User: This starting design is a nanobody against a DinB-like domain-containing protein from Chloroflexota. How does it sit?

Target: MPALYRKSLIVGLNADIPHYRQSTNIYDYFCKSFLLASIIKPHSRIIRRRTMENNTFKKWLLTLLPEIFGATEAEYGYILDNGRAGIFGTIDTLDAAAASAAPKPGAETIASHSGHTLYLMELFAAYSNGENPKADWPGSWKNRSIDQAAWNEMRAKIRATYEDILDFINKREDWNEDVMAASMILLGHCAYHLGEIKQLYSSTAQ

Nanobody: EVQLVESGGGLVQAGGSLRLSCVASGIIVSERSLAWYRQPPGNERDWVATIARRSIYYADSVKGRFTVSRDNAKNTLYLQMNSLEPEDTATYYCWDNRKQIWGQGTLVTVSS

The predicted pose of the binder on its target:
């Protein structure tokens, strides 16, 4: 009886449940988030409340993402300790040899973490622009060893894509739960890889 | 629908100057991160410079000699190339970072 009872509760849900299960990877989640927008004529008080809530979320995203990248003029940090470099402050101090240094054979490097982070940022920007590129998550881990010309290019791409993402966030008005979740995943993912990069920096850039 | 059309290539003596143009359609140049790449004969395509909304970056090999700029009224990206060397001989391409799309290229030949 318990298993059948639980199946009955699950079956009581609609066909949308399979869509959530298919959205378990970050590519599917971003794609779903940007494709599910809808238009409604709600009561003006409801519109005003949601607009204020969306503006508050956007404000915090535009505060925290620049901090993680080390591109803020803010007096106080919410994520990073005072005097700590973000992504830019860390990777801009390194040449390609330092970025390619592995703590052991086969380990990921600052270069490969930076390249993987760039790949996620580029996907977010593409989906924000209404595109649906097919993700290659294993391929995003290229460039454990990188030459200086490619390292300079990668860092320029990270900055360019960061500025594109801030522009998309600043101009976006159609915030729904899925878009907010995708934005939080981007923020968390960038912060996670900053942590990996900083750890590698401490152990290899001496 | 995005199109990038490069022009201004040609033959120039070492030490000379050229200005390349990239006319864009389907995008607004002032709102885009754009780049210049070059492909020397028989070699892979090399990054030259990137212009983002708030910053400009150059490859080490061209710093101080090349300048990227844009004219928003003409929706055009420029590459001013000074003190040209034979090693600068290449087909030069415009690149839109967001769409990851190339232009058709324009040939620059620097003779010694």
């Amino acid at each position: 009886m318990p298993a059948l009872y639980r199946k009955s509760l699950i079956v009581g849900l609609n066909a949308d449940i399979p869509h959530y299960r298919q959205s378990t990877n970050i590519y599917d989640y971003f794609c779903k988030s940007f494709l599910l927008a809808s238009i409604i004529k709600p009561h003006s008080r409801i519109i005003r409340r949601r607009t204020m809530e969306n503006n508050t979320f956007k404000k915090w995203l535009l505060t925290l993402l620049p901090e993680i990248f080390g591109a803020t003029e803010a007096e106080y940090g919410y994520i990073l300790d005072n005097g700590r470099a973000g992504i830019f402050g860390t990777i801009d101090t390194l040449d390609a040899a330092a970025a390619s240094a592995a703590p052991k054979p086969g380990a990921e490097t600052i270069a490969s973490h930076s390249g993987h982070t760039l790949y996620l940022m580029e996907l977010f920007a593409a989906y924000s622009n209404g595109e649906n590129p097919k993700a290659d998550w294993p391929g995003s881990w290229k460039n454990r060893s990188i030459d200086q010309a490619a390292w300079n290019e990668m860092r320029a791409k990270i900055r360019a894509t960061y500025e594109d993402i801030l522009d998309f966030i600043n101009k976006r008005e159609d915030w729904n739960e899925d878009v907010m979740a995708a934005s939080m995943i981007l923020l968390g993912h960038c912060a996670y890889h900053l942590g990996e990069i900083k750890q590698l920096y401490s152990s290899t850039a001496q | 629908e995005v199109q990038l059309v490069e022009s201004g290539g040609g033959l120039v003596q070492a030490g000379g100057s050229l200005r390349l143009s990239c006319v864009a359609s389907g995008i607004i140049v002032s709102e885009r991160s754009l780049a210049w790449y070059r492909q020397p004969p028989g070699n892979e395509r090399d990054w030259v410079a990137t212009i983002a909304r708030r910053s400009i970056y150059y490859a080490d090999s061209v710093k101080g000699r090349f300048t990227v700029s844009r004219d928003n009224a003409k929706n055009t990206l420029y590459l001013q190339m000074n003190s040209l060397e034979p090693e600068d001989t290449a087909t030069y391409y415009c690149w839109d970072n967001r769409k990851q799309i190339w232009g058709q290229g324009t040939l620059v030949t620097v003779s010694s």

Reply: All structures and affinity changes here are computer predictions, not measurements. Numbering is sequential along each chain; residues mentioned from 122 upward are the target's, and lower ones are the binder's.

The nanobody lies against a largely helical, acidic surface. Framework Tyr37, Trp47 and Asp60 cover Asn152, Glu153 and Ala156. CDR1 meets Ala160, Asp164 and Lys171, while CDR2 runs from Ala156 to Asp167. CDR3 reaches Glu122, Asn129, Glu131, Thr161 and Asp164. Each round is compared with the template, the best design so far.

User: What does Glu31Thr do in CDR1?

Reply: Expected affinity is essentially unchanged, so the template stays. Thr31 gives up the salt bridge to Lys171, and Ser33 and Ser55 lose hydrogen bonds to Asp164 and Glu163. New contacts from Asn97 to Ala160 and Arg98 to Asn129 may compensate, although Arg98 also nears the positive Lys171.

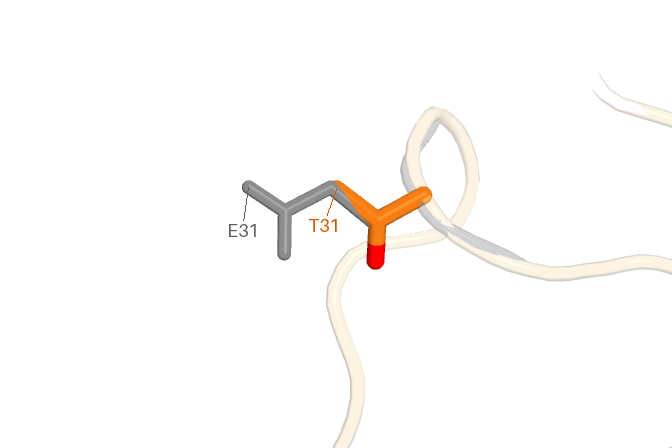
Glu31Thr with no target residue close enough to draw; close-ups show old side chains in gray, new ones in orange and target residues in blue. Each close-up shows one of several predicted models, with close polar atoms joined by dashes; only those that persist from model to model count as bonds in the text.

User: And Ala52Tyr with Arg54Tyr in CDR2?

Reply: The pair is expected to reduce affinity sharply and is dropped. Both original residues graze Glu163, and Ala52 also Ala160. The variant has no reliable placement, perhaps because the rings crowd the helix.

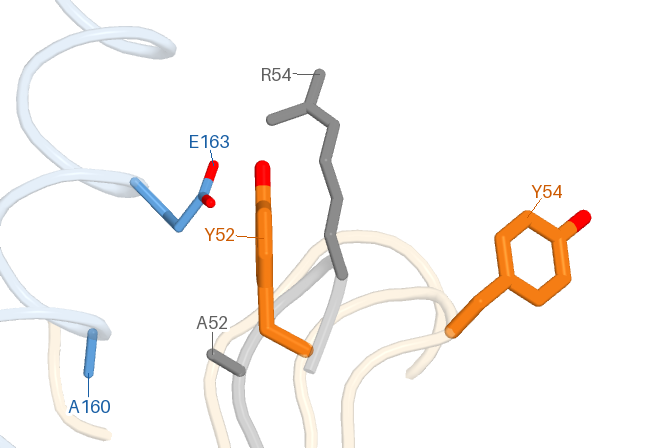
Ala52Tyr and Arg54Tyr beside Ala160 and Glu163.

User: What about Ser33Tyr in CDR1 with Ala52Pro?

Reply: Predicted affinity falls steeply, and the template stands. Ser33 nestles against Ala160, hydrogen bonding to its backbone and to Asp164. Tyrosine may not fit there, or proline may distort CDR2, but the resulting arrangement is too uncertain to tell.

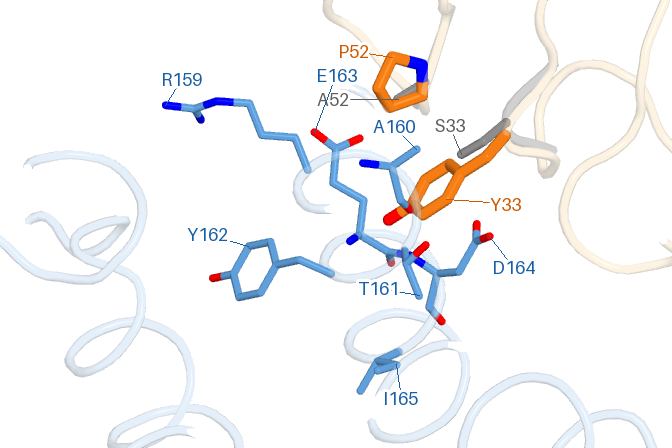
Ser33Tyr and Ala52Pro overlaid on the template's pose near Ala160, Glu163 and Asp164.

User: How does Gln100Tyr fare in CDR3?

Reply: This swap alone is expected to reduce affinity greatly, so it is discarded. Gln100 hydrogen bonds to Glu122, whereas the variant finds no convincing position. A rigid ring may suit that carboxylate less than a flexible donor.

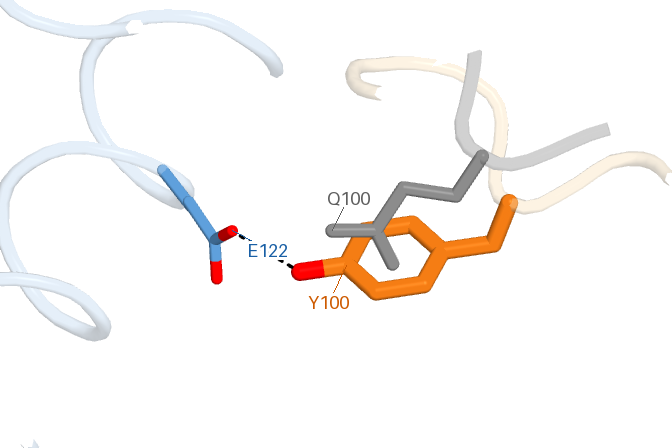
Gln100Tyr beside Glu122.

User: What happens with Ala52Phe and Ser55Asp in CDR2?

Reply: A large drop in affinity is expected, and neither is kept. Ser55 hydrogen bonds to Glu163, which would probably repel aspartate, while phenylalanine adds bulk near Ala160. With no dependable structure, either could be responsible.

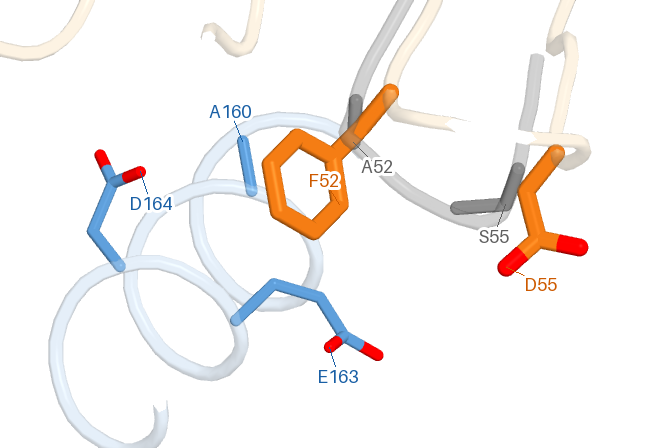
Ala52Phe and Ser55Asp near Ala160, Glu163 and Asp164.

User: And Tyr57Thr, further along CDR2?

Reply: It is expected to enhance affinity and becomes the template. Tyr57 rests against Ala156 and Arg159 and hydrogen bonds to the latter, while Thr57 only brushes them. Those diminished contacts do not explain the gain.

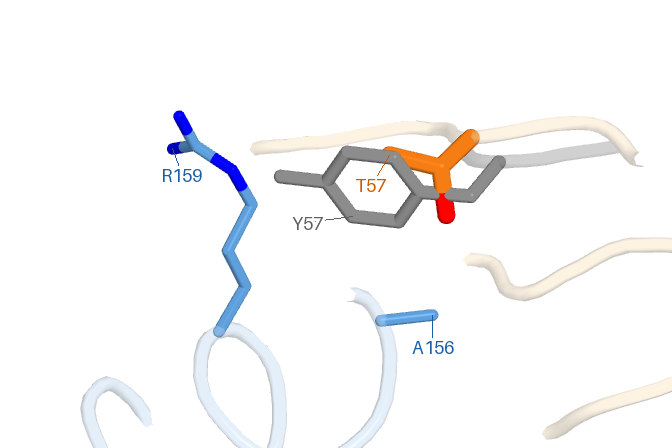
Tyr57Thr beside Ala156 and Arg159.

User: What does Asn97Trp do in CDR3?

Reply: It is expected to reduce affinity severely, so Asn97 stays. Asparagine hydrogen bonds to Thr161, but the tryptophan variant cannot be placed with confidence. The indole may be too large for this spot against the helix.

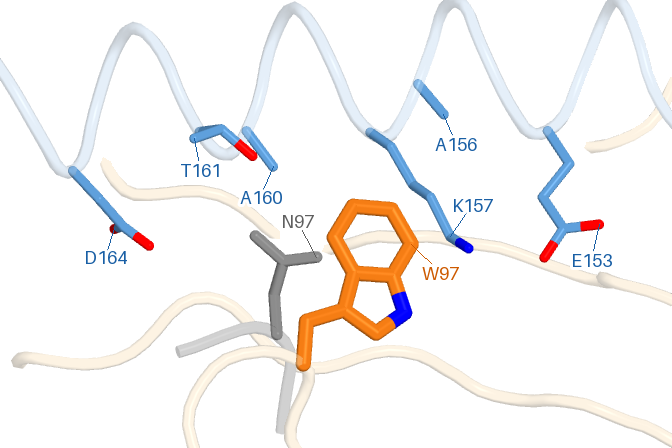
Asn97Trp near Lys157, Ala160, Thr161 and Asp164.

User: How about Ala52Val with Ser55Thr?

Reply: Expected affinity is far lower, and both are set aside. In this template Ala52 leans on Glu163 and Ser55 hydrogen bonds to it. The variant's position is unresolved; branching beside the backbone may crowd either site.

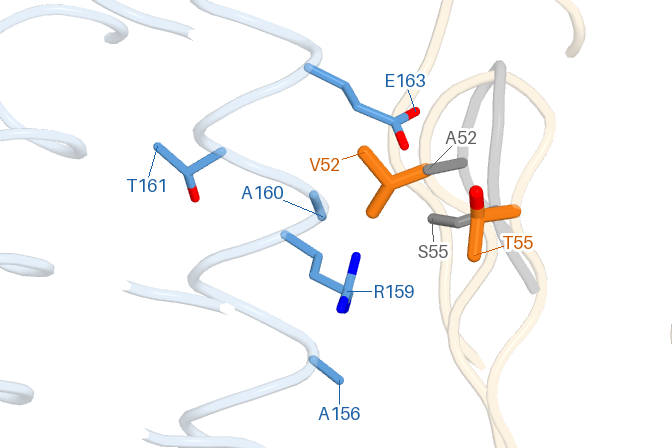
Ala52Val and Ser55Thr overlaid on the template's pose near Arg159, Ala160 and Glu163.

User: And Asn97His?

Reply: It is expected to reduce affinity and is not adopted. His97 keeps the Thr161 bond and adds contact with Lys157 and Ala160. However, Ser33 loses its bonds to Ala160 and Asp164, and Gln100 its bond to Glu122, which may outweigh the local gain.

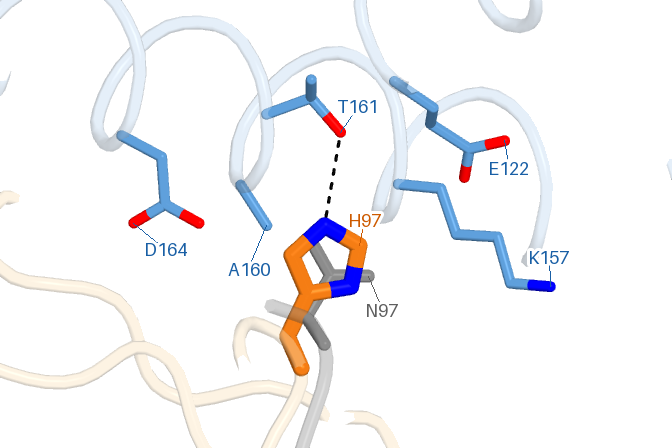
Asn97His near Lys157, Ala160 and Thr161.

User: What comes of Arg53Lys with Arg54His in CDR2?

Reply: Together they are expected to enhance affinity, and both join the template. Both positions keep backbone hydrogen bonds to Glu163, and His54 lies against it as Arg54 did. Lys53 gives up arginine's salt bridge to Asp167 but also escapes its closeness to Lys171. Less repulsion might help, though neither swap is isolated.

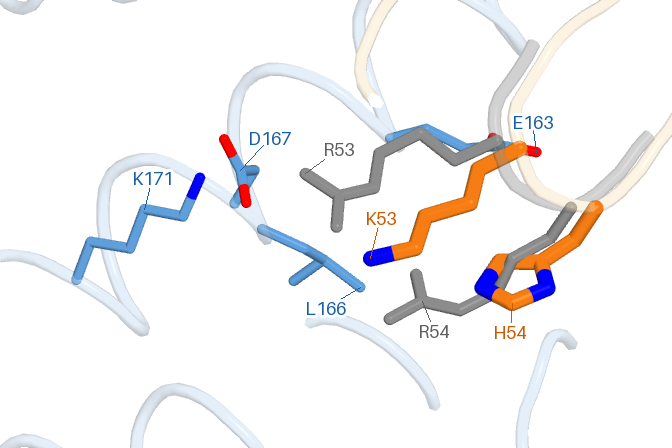
Arg53Lys and Arg54His near Glu163, Asp167 and Lys171.

User: And Asn97Ser with Lys99Arg in CDR3?

Reply: These are expected to reduce affinity heavily and go no further. Asn97 now touches Ala160 and bonds to Thr161 and Asp164, while Lys99 pairs with Glu131. Serine may be too short, or arginine may fit differently despite its matching charge; no trustworthy structure settles it.

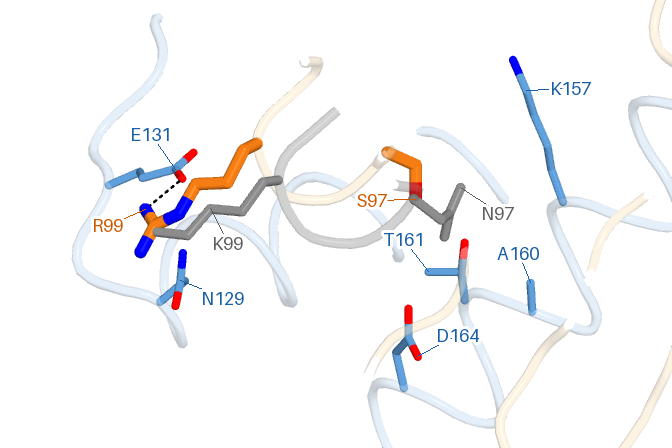
Asn97Ser and Lys99Arg near Glu131, Thr161 and Asp164.

User: What about Glu31Phe with Asn97Val?

Reply: Predicted affinity plunges, leaving the template as it is. The variant has no clear placement, and its new side chains can supply neither the Lys171 salt bridge nor the Thr161 bond. Since Thr31 is tolerated without that bridge, I suspect valine or phenylalanine's bulk.

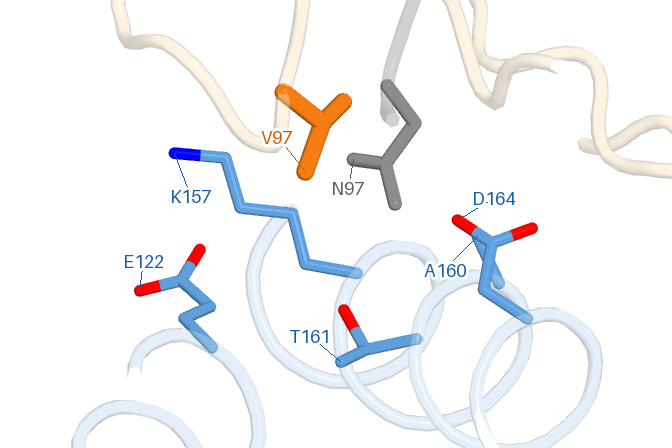
Asn97Val near Ala160, Thr161 and Asp164.

User: How does Asn97His do on the current template?

Reply: Again it is expected to reduce affinity and is left out. Histidine contacts Lys157 and Ala160 and bonds to Thr161, but lacks asparagine's bond to Asp164. The Ser55 bond to Glu163 and the Lys99 bridge to Glu131 also disappear, suggesting the ring shifts its surroundings.

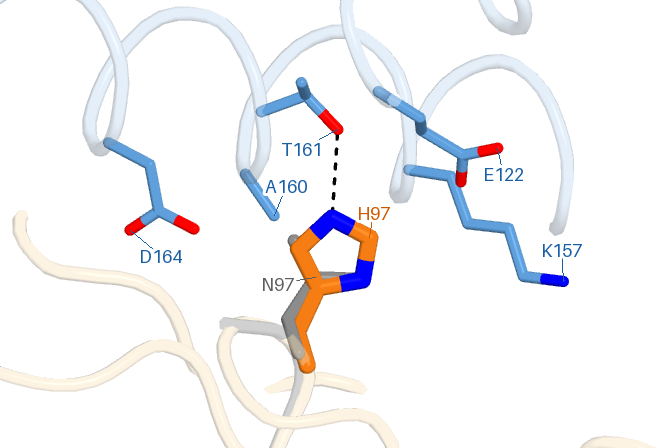
Asn97His near Lys157, Thr161 and Asp164.

User: And Arg98Lys with Gln100Leu?

Reply: A large loss of affinity is expected, so neither carries forward. Arg98 lies against Asn129 and Phe168 and bridges Asp164 and Asp167, a spread lysine may not match. Gln100 only skims Glu122, to which leucine offers nothing polar. The variant's uncertain placement leaves the cause open.

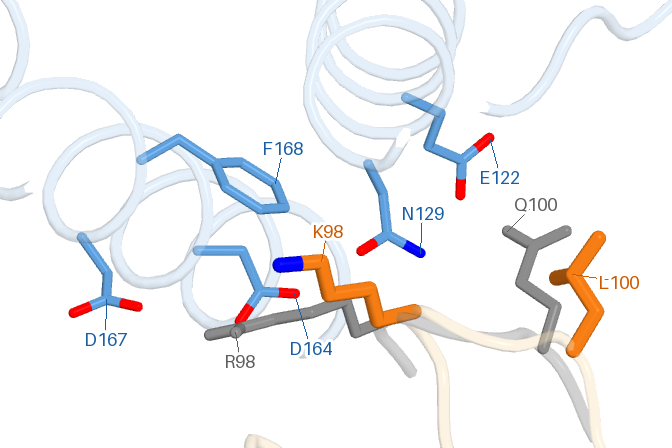
Arg98Lys and Gln100Leu overlaid on the template's pose near Glu122, Asp164, Asp167 and Phe168.

User: What does Asn97His do alongside Gln100Lys?

Reply: This combination is expected to enhance affinity and becomes the template. His97 makes the same contacts as before, with the same losses at Ser55 and Lys99, but Lys100 turns a glancing contact with Glu122 into a salt bridge. Because His97 alone lowers predicted affinity, Lys100 makes the difference, plausibly through that bridge. Whether it needs His97 is unknown.

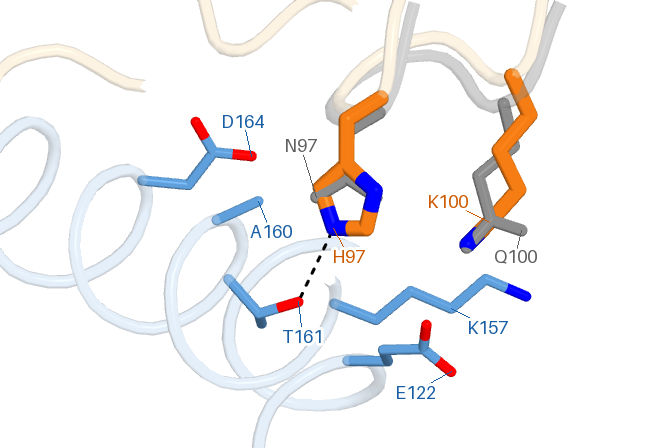
Asn97His and Gln100Lys near Glu122, Lys157, Ala160 and Thr161.

User: How about Ser55Lys with Lys100Pro?

Reply: They are expected to reduce affinity drastically and are dropped. Proline cannot make the Glu122 bridge and may bend CDR3. Ser55 sits loosely by Arg159 and Glu163, where lysine would face mixed charges. No credible arrangement emerges to separate these effects.

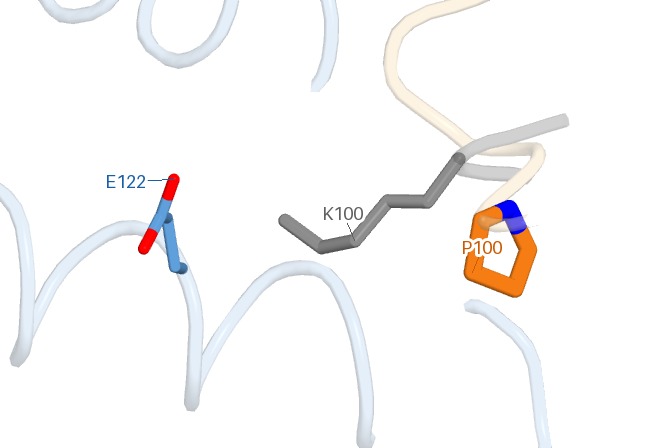
Lys100Pro overlaid on the template's pose beside Glu122.

User: And Ala52Ser?

Reply: The swap is expected to enhance affinity and enters the template. Ala52 hardly reaches Glu163, whereas Ser52 hydrogen bonds to it with little added bulk. That bond probably helps, even though Glu31 loses its Lys171 bridge and Arg98 leaves Asn129.

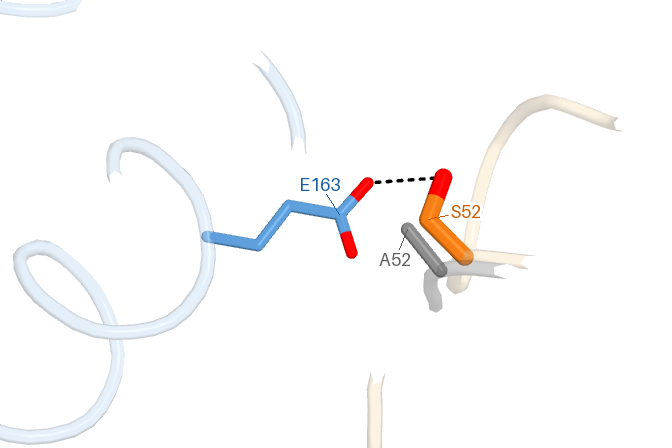
Ala52Ser beside Glu163.

User: What about Glu31Tyr with His54Tyr?

Reply: Expected affinity falls a long way, so the template holds. Glu31 and His54 make only faint contact with Lys171 and Glu163, and the variant has no settled position. Losing such faint contacts does not explain the drop.

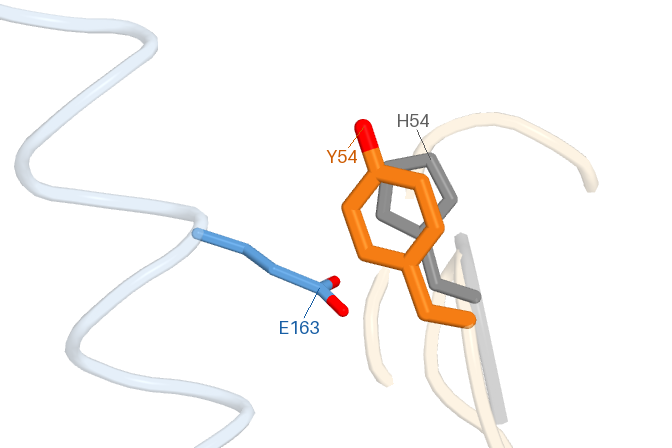
His54Tyr beside Glu163.

User: Which design comes out best?

Reply: The one carrying Ala52Ser, Arg53Lys, Arg54His, Tyr57Thr, Asn97His and Gln100Lys. It is expected to enhance affinity greatly over the start, and its interface is confidently modelled.

Final design: EVQLVESGGGLVQAGGSLRLSCVASGIIVSERSLAWYRQPPGNERDWVATISKHSITYADSVKGRFTVSRDNAKNTLYLQMNSLEPEDTATYYCWDHRKKIWGQGTLVTVSS

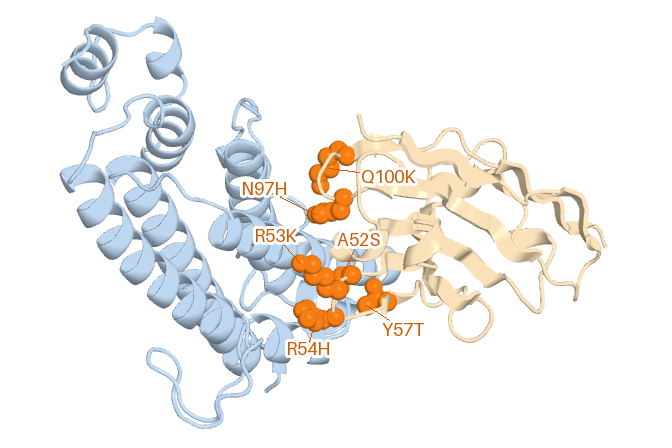
The whole final complex, with the target pale blue, the binder pale orange and side chains that differ from the start as orange spheres.

User: So what does this target want from a binder?

Reply: The predictions favor compact polar groups against the helix and positive charges facing its acidic neighbors. Small hydroxyl side chains at 33 and 52 bond to Glu163, as does the backbone of Lys53. Arg98 bridges Asp164 and Asp167 and rests against Phe168, while Lys100 pairs with Glu122. Position 97 suits a moderately sized hydrogen bonder facing Thr161, with histidine favored only alongside Lys100. Threonine is preferred to tyrosine at 57. Framework Tyr37, Trp47 and Asp60 hold the patch from Asn152 to Ala156 in both the starting and final designs, though no swap tests them.

The clearest things to avoid are tryptophan at 97 and tyrosine at 100. Large aromatics at 31, 33, 52 and 54, prolines at 52 and 100, and replacements for Ser55 also look unfavorable, but that evidence comes only from paired swaps.